Side-chain changes in a minibinder against a Bacillaceae post-transcriptional regulator

The starting design was a 90-residue helical minibinder that lay with its second and third helices against a post-transcriptional regulator from Bacillaceae. All structures and effects described here came from computational prediction, and real binding may differ.

Target sequence: MGHLTLADYLEQLWVKGFKLSDEQVRFIYFGKQYTGANDDLARVAIKTTLRLQYQFDGSFYISLLELLKEHNIGTRQDAIALFKKKGLQ

Starting design: DIEEEIEELIEIIDKLIKIVESILDELAKKGDKGNDLEIFYAKSQVRAFRRAVKFLKKEEEDEEEVKDILREMEKSLIRLIEKIYAIFFQ

Predicted starting complex, target first:
């Protein structure tokens, strides 16, 4: 069972050419702490943000994390399912 | 003075949020159903940012970190205004 930390994911993004600024990385960790999300949920929110906004966007990212919190989502699969239901895929 | 910079950023962010809310109110008056998802995203983002700013005011975080967080909020709100403003003028 593979496990990917948020830090590992951000490094993968950097290697692939998604070079997030220091401010954006700090905002990512702030949003995770603020909403109480785990690394899996943060990764799903970042991935969804990049897919739908074509760039990182702090307000979109944190609104996704708040949506997950409001629905008591704790796993990657449940987050993907909720986003699909809301038209956020 | 970093405290003064933070206060100015918070004021800017509050004004940007009010601009987004004003545009969203005008879109609601138009009854345009073709952009329901974008309008929903904008409302969610504004609500999220109002809560986040309130949290930052209460916490004794590192001031340089708070400034960086607020600058990303500002950039995000500017992009949001541009997006929903384009919808309003379609």

The binder covered an aromatic patch formed by the target's Phe27, Phe30 and Tyr34, along with the neighboring stretch from Asp57 to Ser63. Charged target residues flanked this surface, with Glu23 and Arg26 beside the binder's third helix and Glu66 and Glu70 beside its second. Each mutant was made from the best design so far, called the parent, and compared with it.

The first mutant was Ser76Ala, in the third helix. The serine hydrogen-bonded to the target's Asp57 and Ser59 and to the backbone of Gly58 and Ser59. Versus the parent, the mutant was predicted to be the weaker binder. Alanine still rested against Gly58 and Ser59, but the hydrogen bonds were gone, as was one from the binder's Glu72. New contacts elsewhere did not compensate, suggesting that this polar part of the target suited a hydroxyl better than a bare methyl group.

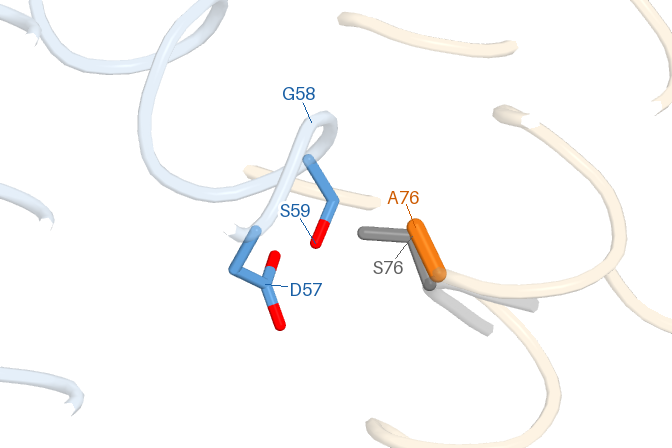
Ser76Ala beside the target's Asp57, Gly58 and Ser59, with the old side chain in gray, the new one in orange and target residues in blue. Each close-up shows one of several predicted models, with close polar atoms joined by dashes; the text counts only contacts that most of the models share.

Glu72Ala shortened a third-helix residue that lay against the target's Phe27 and Phe56 and hydrogen-bonded to the backbone of Gly58. Checked in silico, it looked like a downgrade. Alanine reached only Phe27, and the change was dropped. Glutamate has a short hydrocarbon stem as well as a charged tip, and its reach across this surface probably mattered.

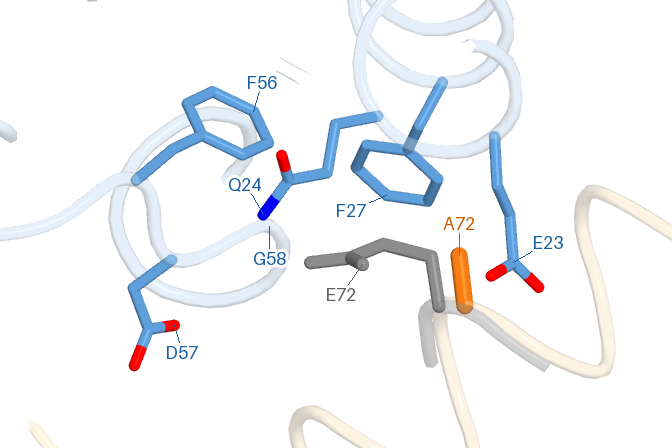
Glu72Ala with the target's Glu23, Gln24, Phe27, Phe56, Asp57 and Gly58.

Asp68Asn, Lys75Phe and Arg79Lys were made together along the third helix. Asp68 formed a salt bridge with the target's Arg26 while sitting near the like-charged Glu23, Lys75 paired with Glu23, and Arg79 paired with Asp57. The mutant was predicted to be affinity-lowering. It could not be placed reliably on the target, so its contacts were unknown. Removing charged partners may have hurt, but no single change could be blamed.

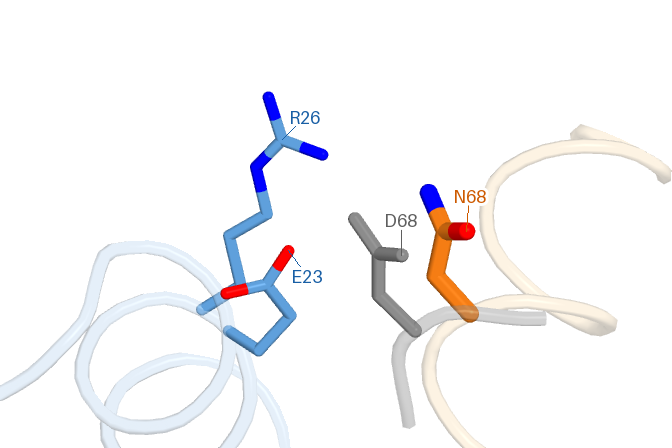
Asp68Asn with the target's Glu23 and Arg26.

Arg51Trp, in the second helix, replaced an arginine that formed salt bridges with the target's Glu66 and Glu70. After this change, the binder was expected to hold the target far more loosely than the parent did. Its position became uncertain. A rigid, uncharged indole was probably a poor substitute for a flexible positive side chain next to these carboxylates.

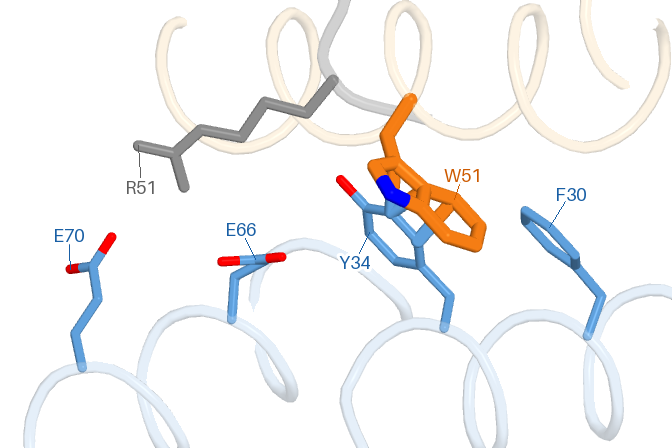
Arg51Trp with the target's Phe30, Tyr34, Glu66 and Glu70.

The next mutant combined Ala52Ile, Glu72Trp and Lys75His. Ala52, in the second helix, sat against the target's Phe30 and Tyr34, Glu72 touched Phe27, Phe56 and the Gly58 backbone, and Lys75 paired with Glu23. Against the parent, this was predicted to be a much weaker binder. No dependable arrangement of the complex emerged. The larger side chains at 52 and 72 may have crowded the interface, although their effects could not be separated from each other or from the histidine's.

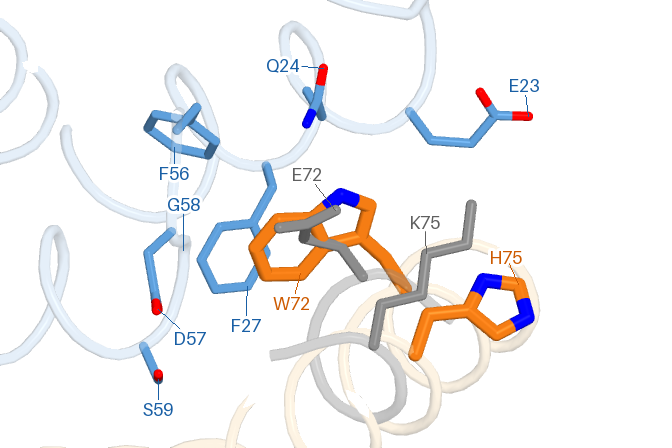
Glu72Trp and Lys75His with the target's Glu23, Gln24, Phe27 and Phe56 through Ser59.

Glu65Ile altered a third-helix residue that had no consistent contact with the target. In silico, it looked like an upgrade, and this mutant became the parent. The isoleucine leaned against the target's Arg26, and the binder's Met73 gained contact with Phe30. An arginine might seem to call for an acidic partner, but its long hydrocarbon stem also offers a nonpolar surface, which isoleucine probably exploited.

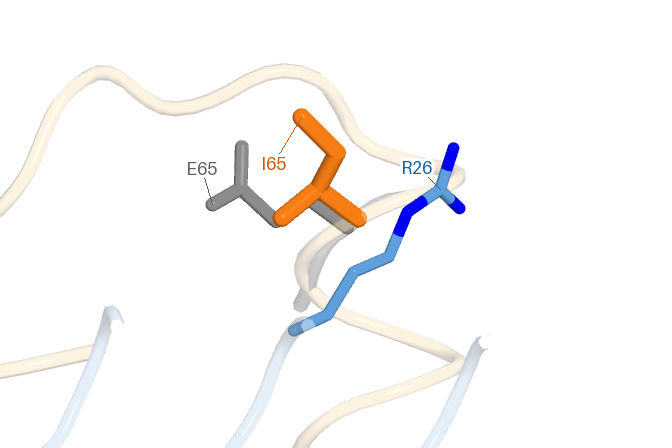
Glu65Ile with the target's Arg26.

Ala52Gly removed the methyl group that rested on the target's Phe30 and Tyr34. The change was predicted to be strongly affinity-lowering. Glycine only grazed those rings, and the binder's Ala48 lost contact with the target's Ser63, although Arg51 now touched Tyr34. The methyl probably filled a small space against the aromatic patch. Glycine also tends to destabilize helices, which may have added to the cost.

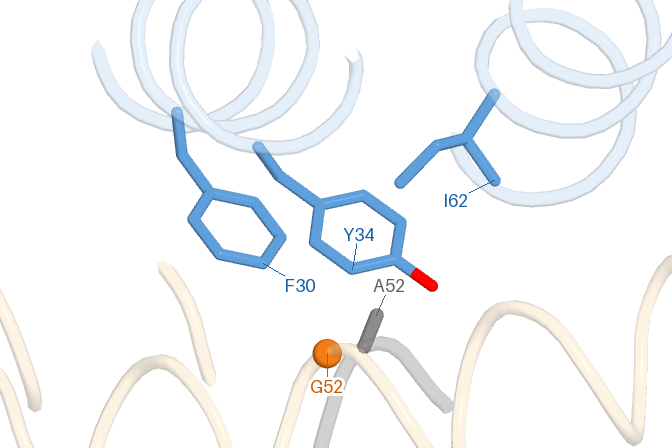
Ala52Gly with the target's Phe30, Tyr34 and Ile62.

Leu56Glu, Ile69Arg and Arg79Lys came next as a set. Leu56, in the second helix, touched the target's Phe30, while in the third helix Ile69 touched Phe27 and Phe30 and Arg79 paired with Asp57. With these changes, the binder's computed grip was far looser than the parent's. The prediction gave no trustworthy placement. Putting charges against the phenylalanines was a plausible cause, since burying a charge strips away its water, but none of the changes was tested alone.

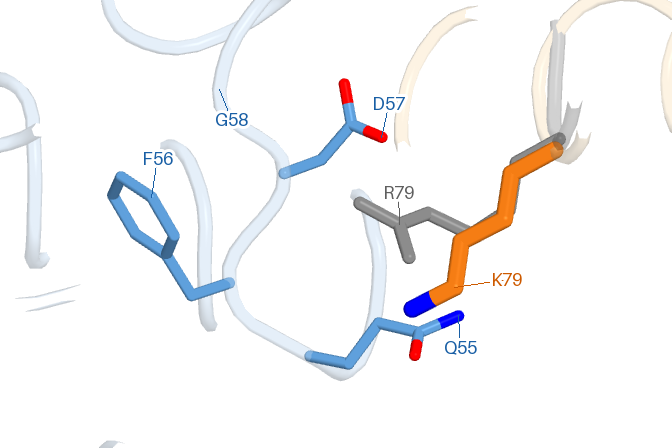
Arg79Lys, with the mutant laid onto the earlier design's pose, beside the target's Gln55, Phe56, Asp57 and Gly58.

Ala48Leu enlarged a second-helix residue that, in the current parent, sat against the target's Ser63 and Glu66. Relative to that parent, the mutant was predicted to bind far more weakly. It had no well-defined position on the target. Alanine was already in contact with the opposing helix, so there was probably too little room for leucine.

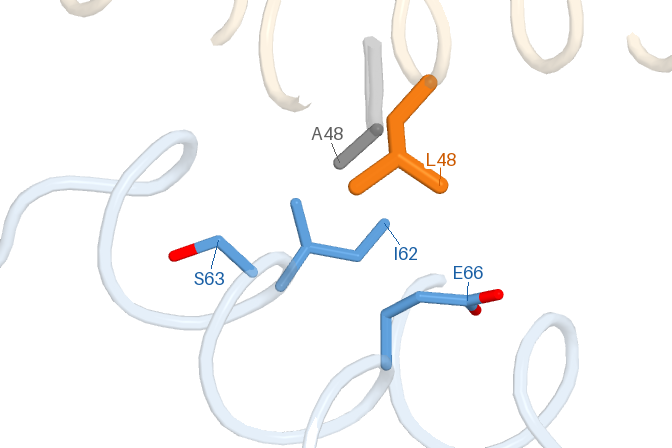
Ala48Leu with the target's Ile62, Ser63 and Glu66.

Ala52Gly was then combined with Glu64Asp and Ile65Val. Ala52 lay against the target's Phe30 and Tyr34, Glu64 in the third helix only brushed Arg26, and Ile65 rested on that arginine. The computed result was a large downgrade. Aspartate and valine kept much the same contacts as the residues they replaced, whereas glycine again made little contact with the rings. Since Ala52Gly had been so costly alone, it probably accounted for most of the loss.

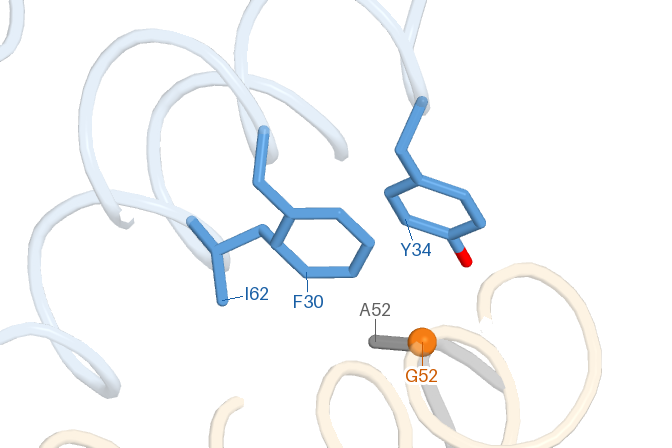
Ala52Gly with the target's Phe30, Tyr34 and Ile62.

Another mutant carried Ala48Gln, Leu56Tyr and Lys83Arg. Ala48 touched the target's Ser63 and Glu66, Leu56 touched Phe30, and Lys83, in the third helix, hydrogen-bonded to Gln53. The combination was predicted to lower affinity sharply. How it would sit on the target was unresolved. The result agreed with the idea of limited room at position 48, though the other changes could also have contributed.

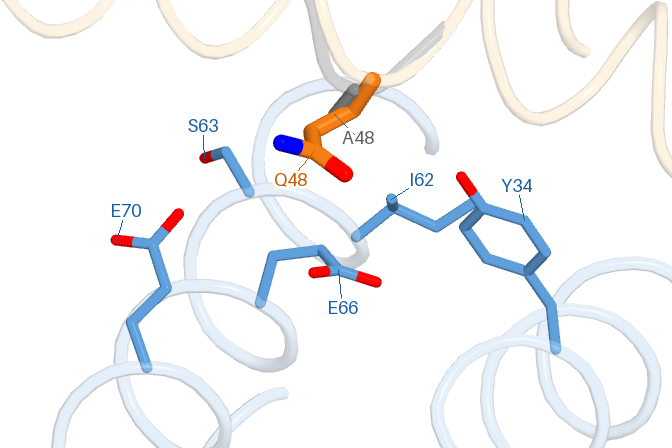
Ala48Gln with the target's Tyr34, Ile62, Ser63, Glu66 and Glu70.

Arg51Leu replaced the arginine that, in this parent, formed a salt bridge with the target's Glu66. Afterward, the binder was expected to hold on more loosely than the parent. Leucine made only glancing contact with Tyr34 and Glu66. The binder's Ala52 also lost the target's Tyr34, and Met73 lost Phe30. A nonpolar side chain apparently offered little in exchange for the charge pair.

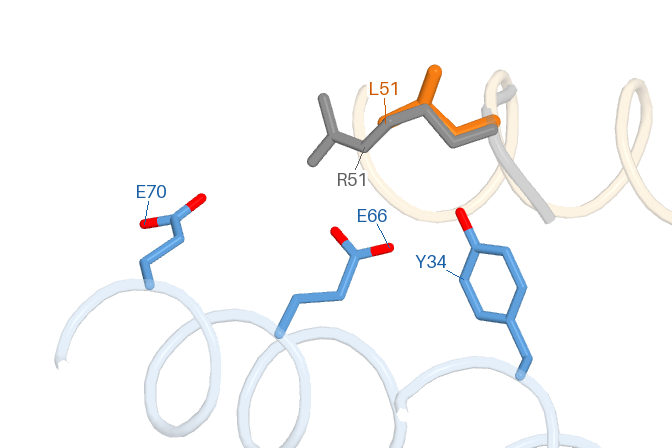
Arg51Leu with the target's Tyr34, Glu66 and Glu70.

Arg51Trp was tried again, now in the parent carrying Ile65, where the arginine paired with the target's Glu66. It was predicted to be much the weaker binder, and once more it could not be positioned with confidence. Leucine and tryptophan both removed the charge, so the larger penalty for tryptophan suggested an added cost of bulk.

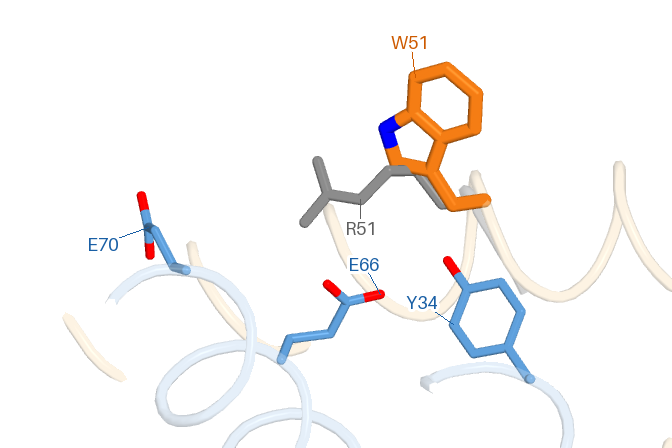
Arg51Trp with the target's Tyr34, Glu66 and Glu70.

Gln45Ile changed a second-helix residue that lay against the target's Ser59 and Phe60, hydrogen-bonding to Ser59 and to the Phe60 backbone. The in silico comparison showed a downgrade. Isoleucine touched Ser59 and Ser63 but could not form those bonds, and the binder's Tyr41, Ala48 and Ala52 also lost contacts. The glutamine amide probably helped hold this helix in register with the target.

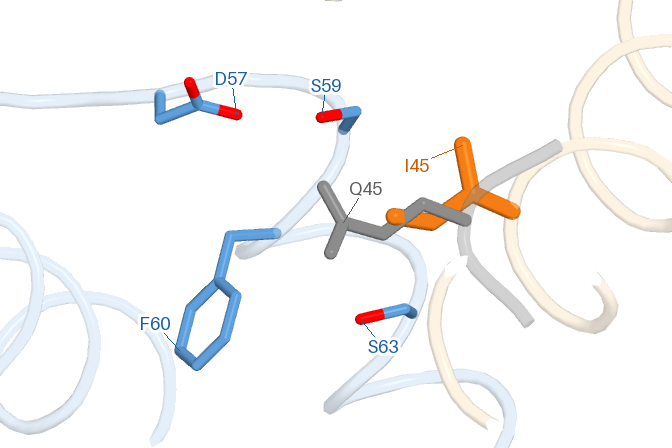
Gln45Ile with the target's Asp57, Ser59, Phe60 and Ser63.

Ser44Arg lengthened a second-helix residue that scarcely reached the target's Ser63. The change was predicted to be affinity-enhancing, and it was carried forward alongside Ile65. The arginine lay along the target's Leu67 and formed a salt bridge with Glu70. Its length probably let it reach an acidic partner that serine could not, adding nonpolar contact on the way.

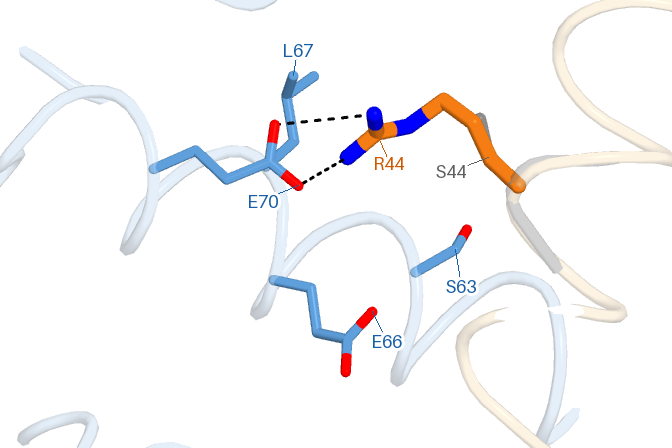
Ser44Arg with the target's Ser63, Glu66, Leu67 and Glu70.

Ile69Val trimmed one carbon from a side chain resting on the target's Phe27 and Phe30. The modelled hold on the target was looser than the parent's. Valine touched the same rings, so the contacts alone did not explain the loss. It may simply have filled the space less completely.

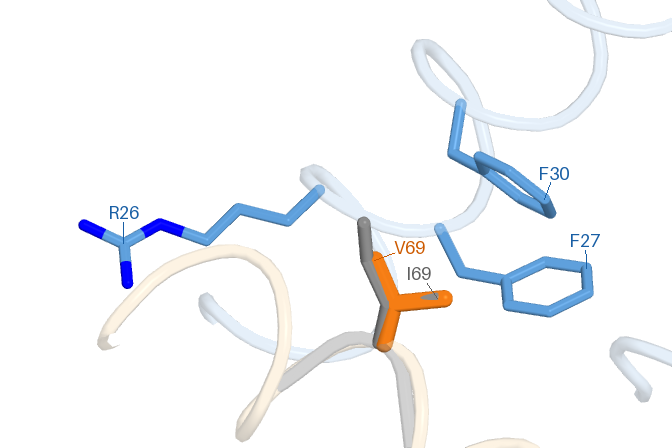
Ile69Val with the target's Arg26, Phe27 and Phe30.

Phe49Met, Glu64Asp and Arg79Leu were introduced together. Phe49, in the second helix, lay against the target's Phe27, Gly58, Ser59 and Ile62, and Glu64 brushed Arg26. Arg79 formed a salt bridge with Asp57 and hydrogen-bonded to the Phe56 backbone. Versus the parent, the mutant was predicted to be a far stronger binder, and all three changes were kept. Methionine touched only Ser59, aspartate stayed marginal, and leucine rested on Gln55 and Asp57. The binder's Glu72 gave up its hydrogen bond to the target's Gly58 and gained contact with Glu23 and Gln24, while Lys75 lost its salt bridge. These contacts did not readily explain the gain. The helices may have settled into a better fit, but no one change could be credited.

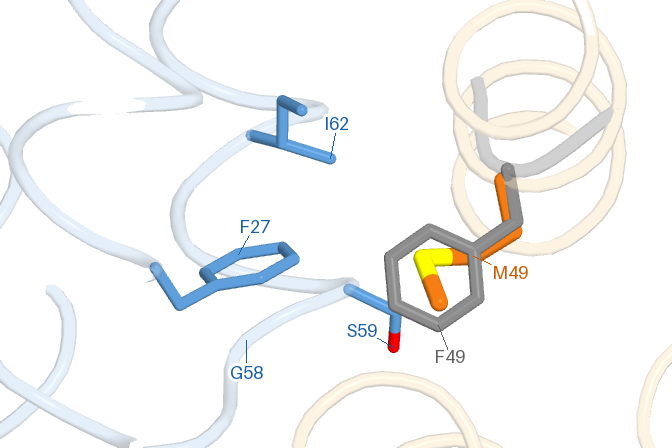
Phe49Met with the target's Phe27, Gly58, Ser59 and Ile62.

That mutant was the best design overall, carrying Ser44Arg, Phe49Met, Glu64Asp, Glu65Ile and Arg79Leu. Its interface was modelled with confidence, and its predicted binding was far better than the starting design's.

Final design: DIEEEIEELIEIIDKLIKIVESILDELAKKGDKGNDLEIFYAKRQVRAMRRAVKFLKKEEEDEDIVKDILREMEKSLILLIEKIYAIFFQ

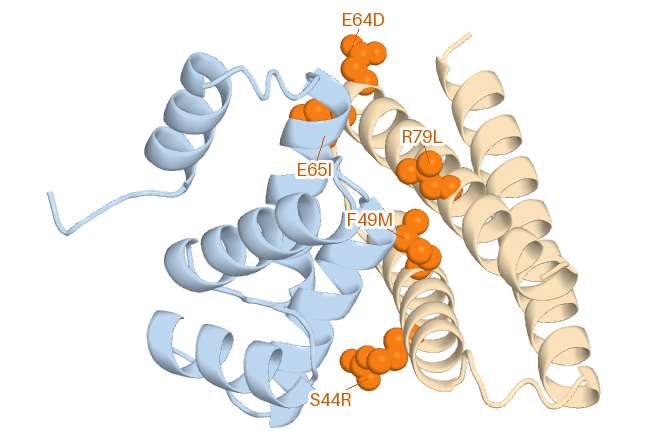
The final complex, with the target in pale blue, the binder in pale orange and side chains that differ from the start as orange spheres.

Overall, the predictions favored a closely fitted nonpolar center over the target's Phe27, Phe30 and Tyr34, with alanine at binder position 52 and isoleucine at 69, surrounded by Phe55, Leu56 and Met73. Position 48 did best as alanine. Beside the target's Ser59, they favored hydrogen-bonding side chains, glutamine at 45 and serine at 76, with glutamate at 72 reaching toward Phe56. At the edges, they favored arginines at 44 and 51 for the target's Glu70 and Glu66, and isoleucine at 65 against Arg26. Methionine at 49, aspartate at 64 and leucine at 79 were supported only as a set.

The predictions argued against enlarging position 48, shrinking 52, 69 or 72, and putting nonpolar residues at 45, 51 or 76. With less certainty, because the evidence came from combined changes, they also argued against extra bulk at 52 or 72 and against charges at 56 or 69 facing the aromatic patch.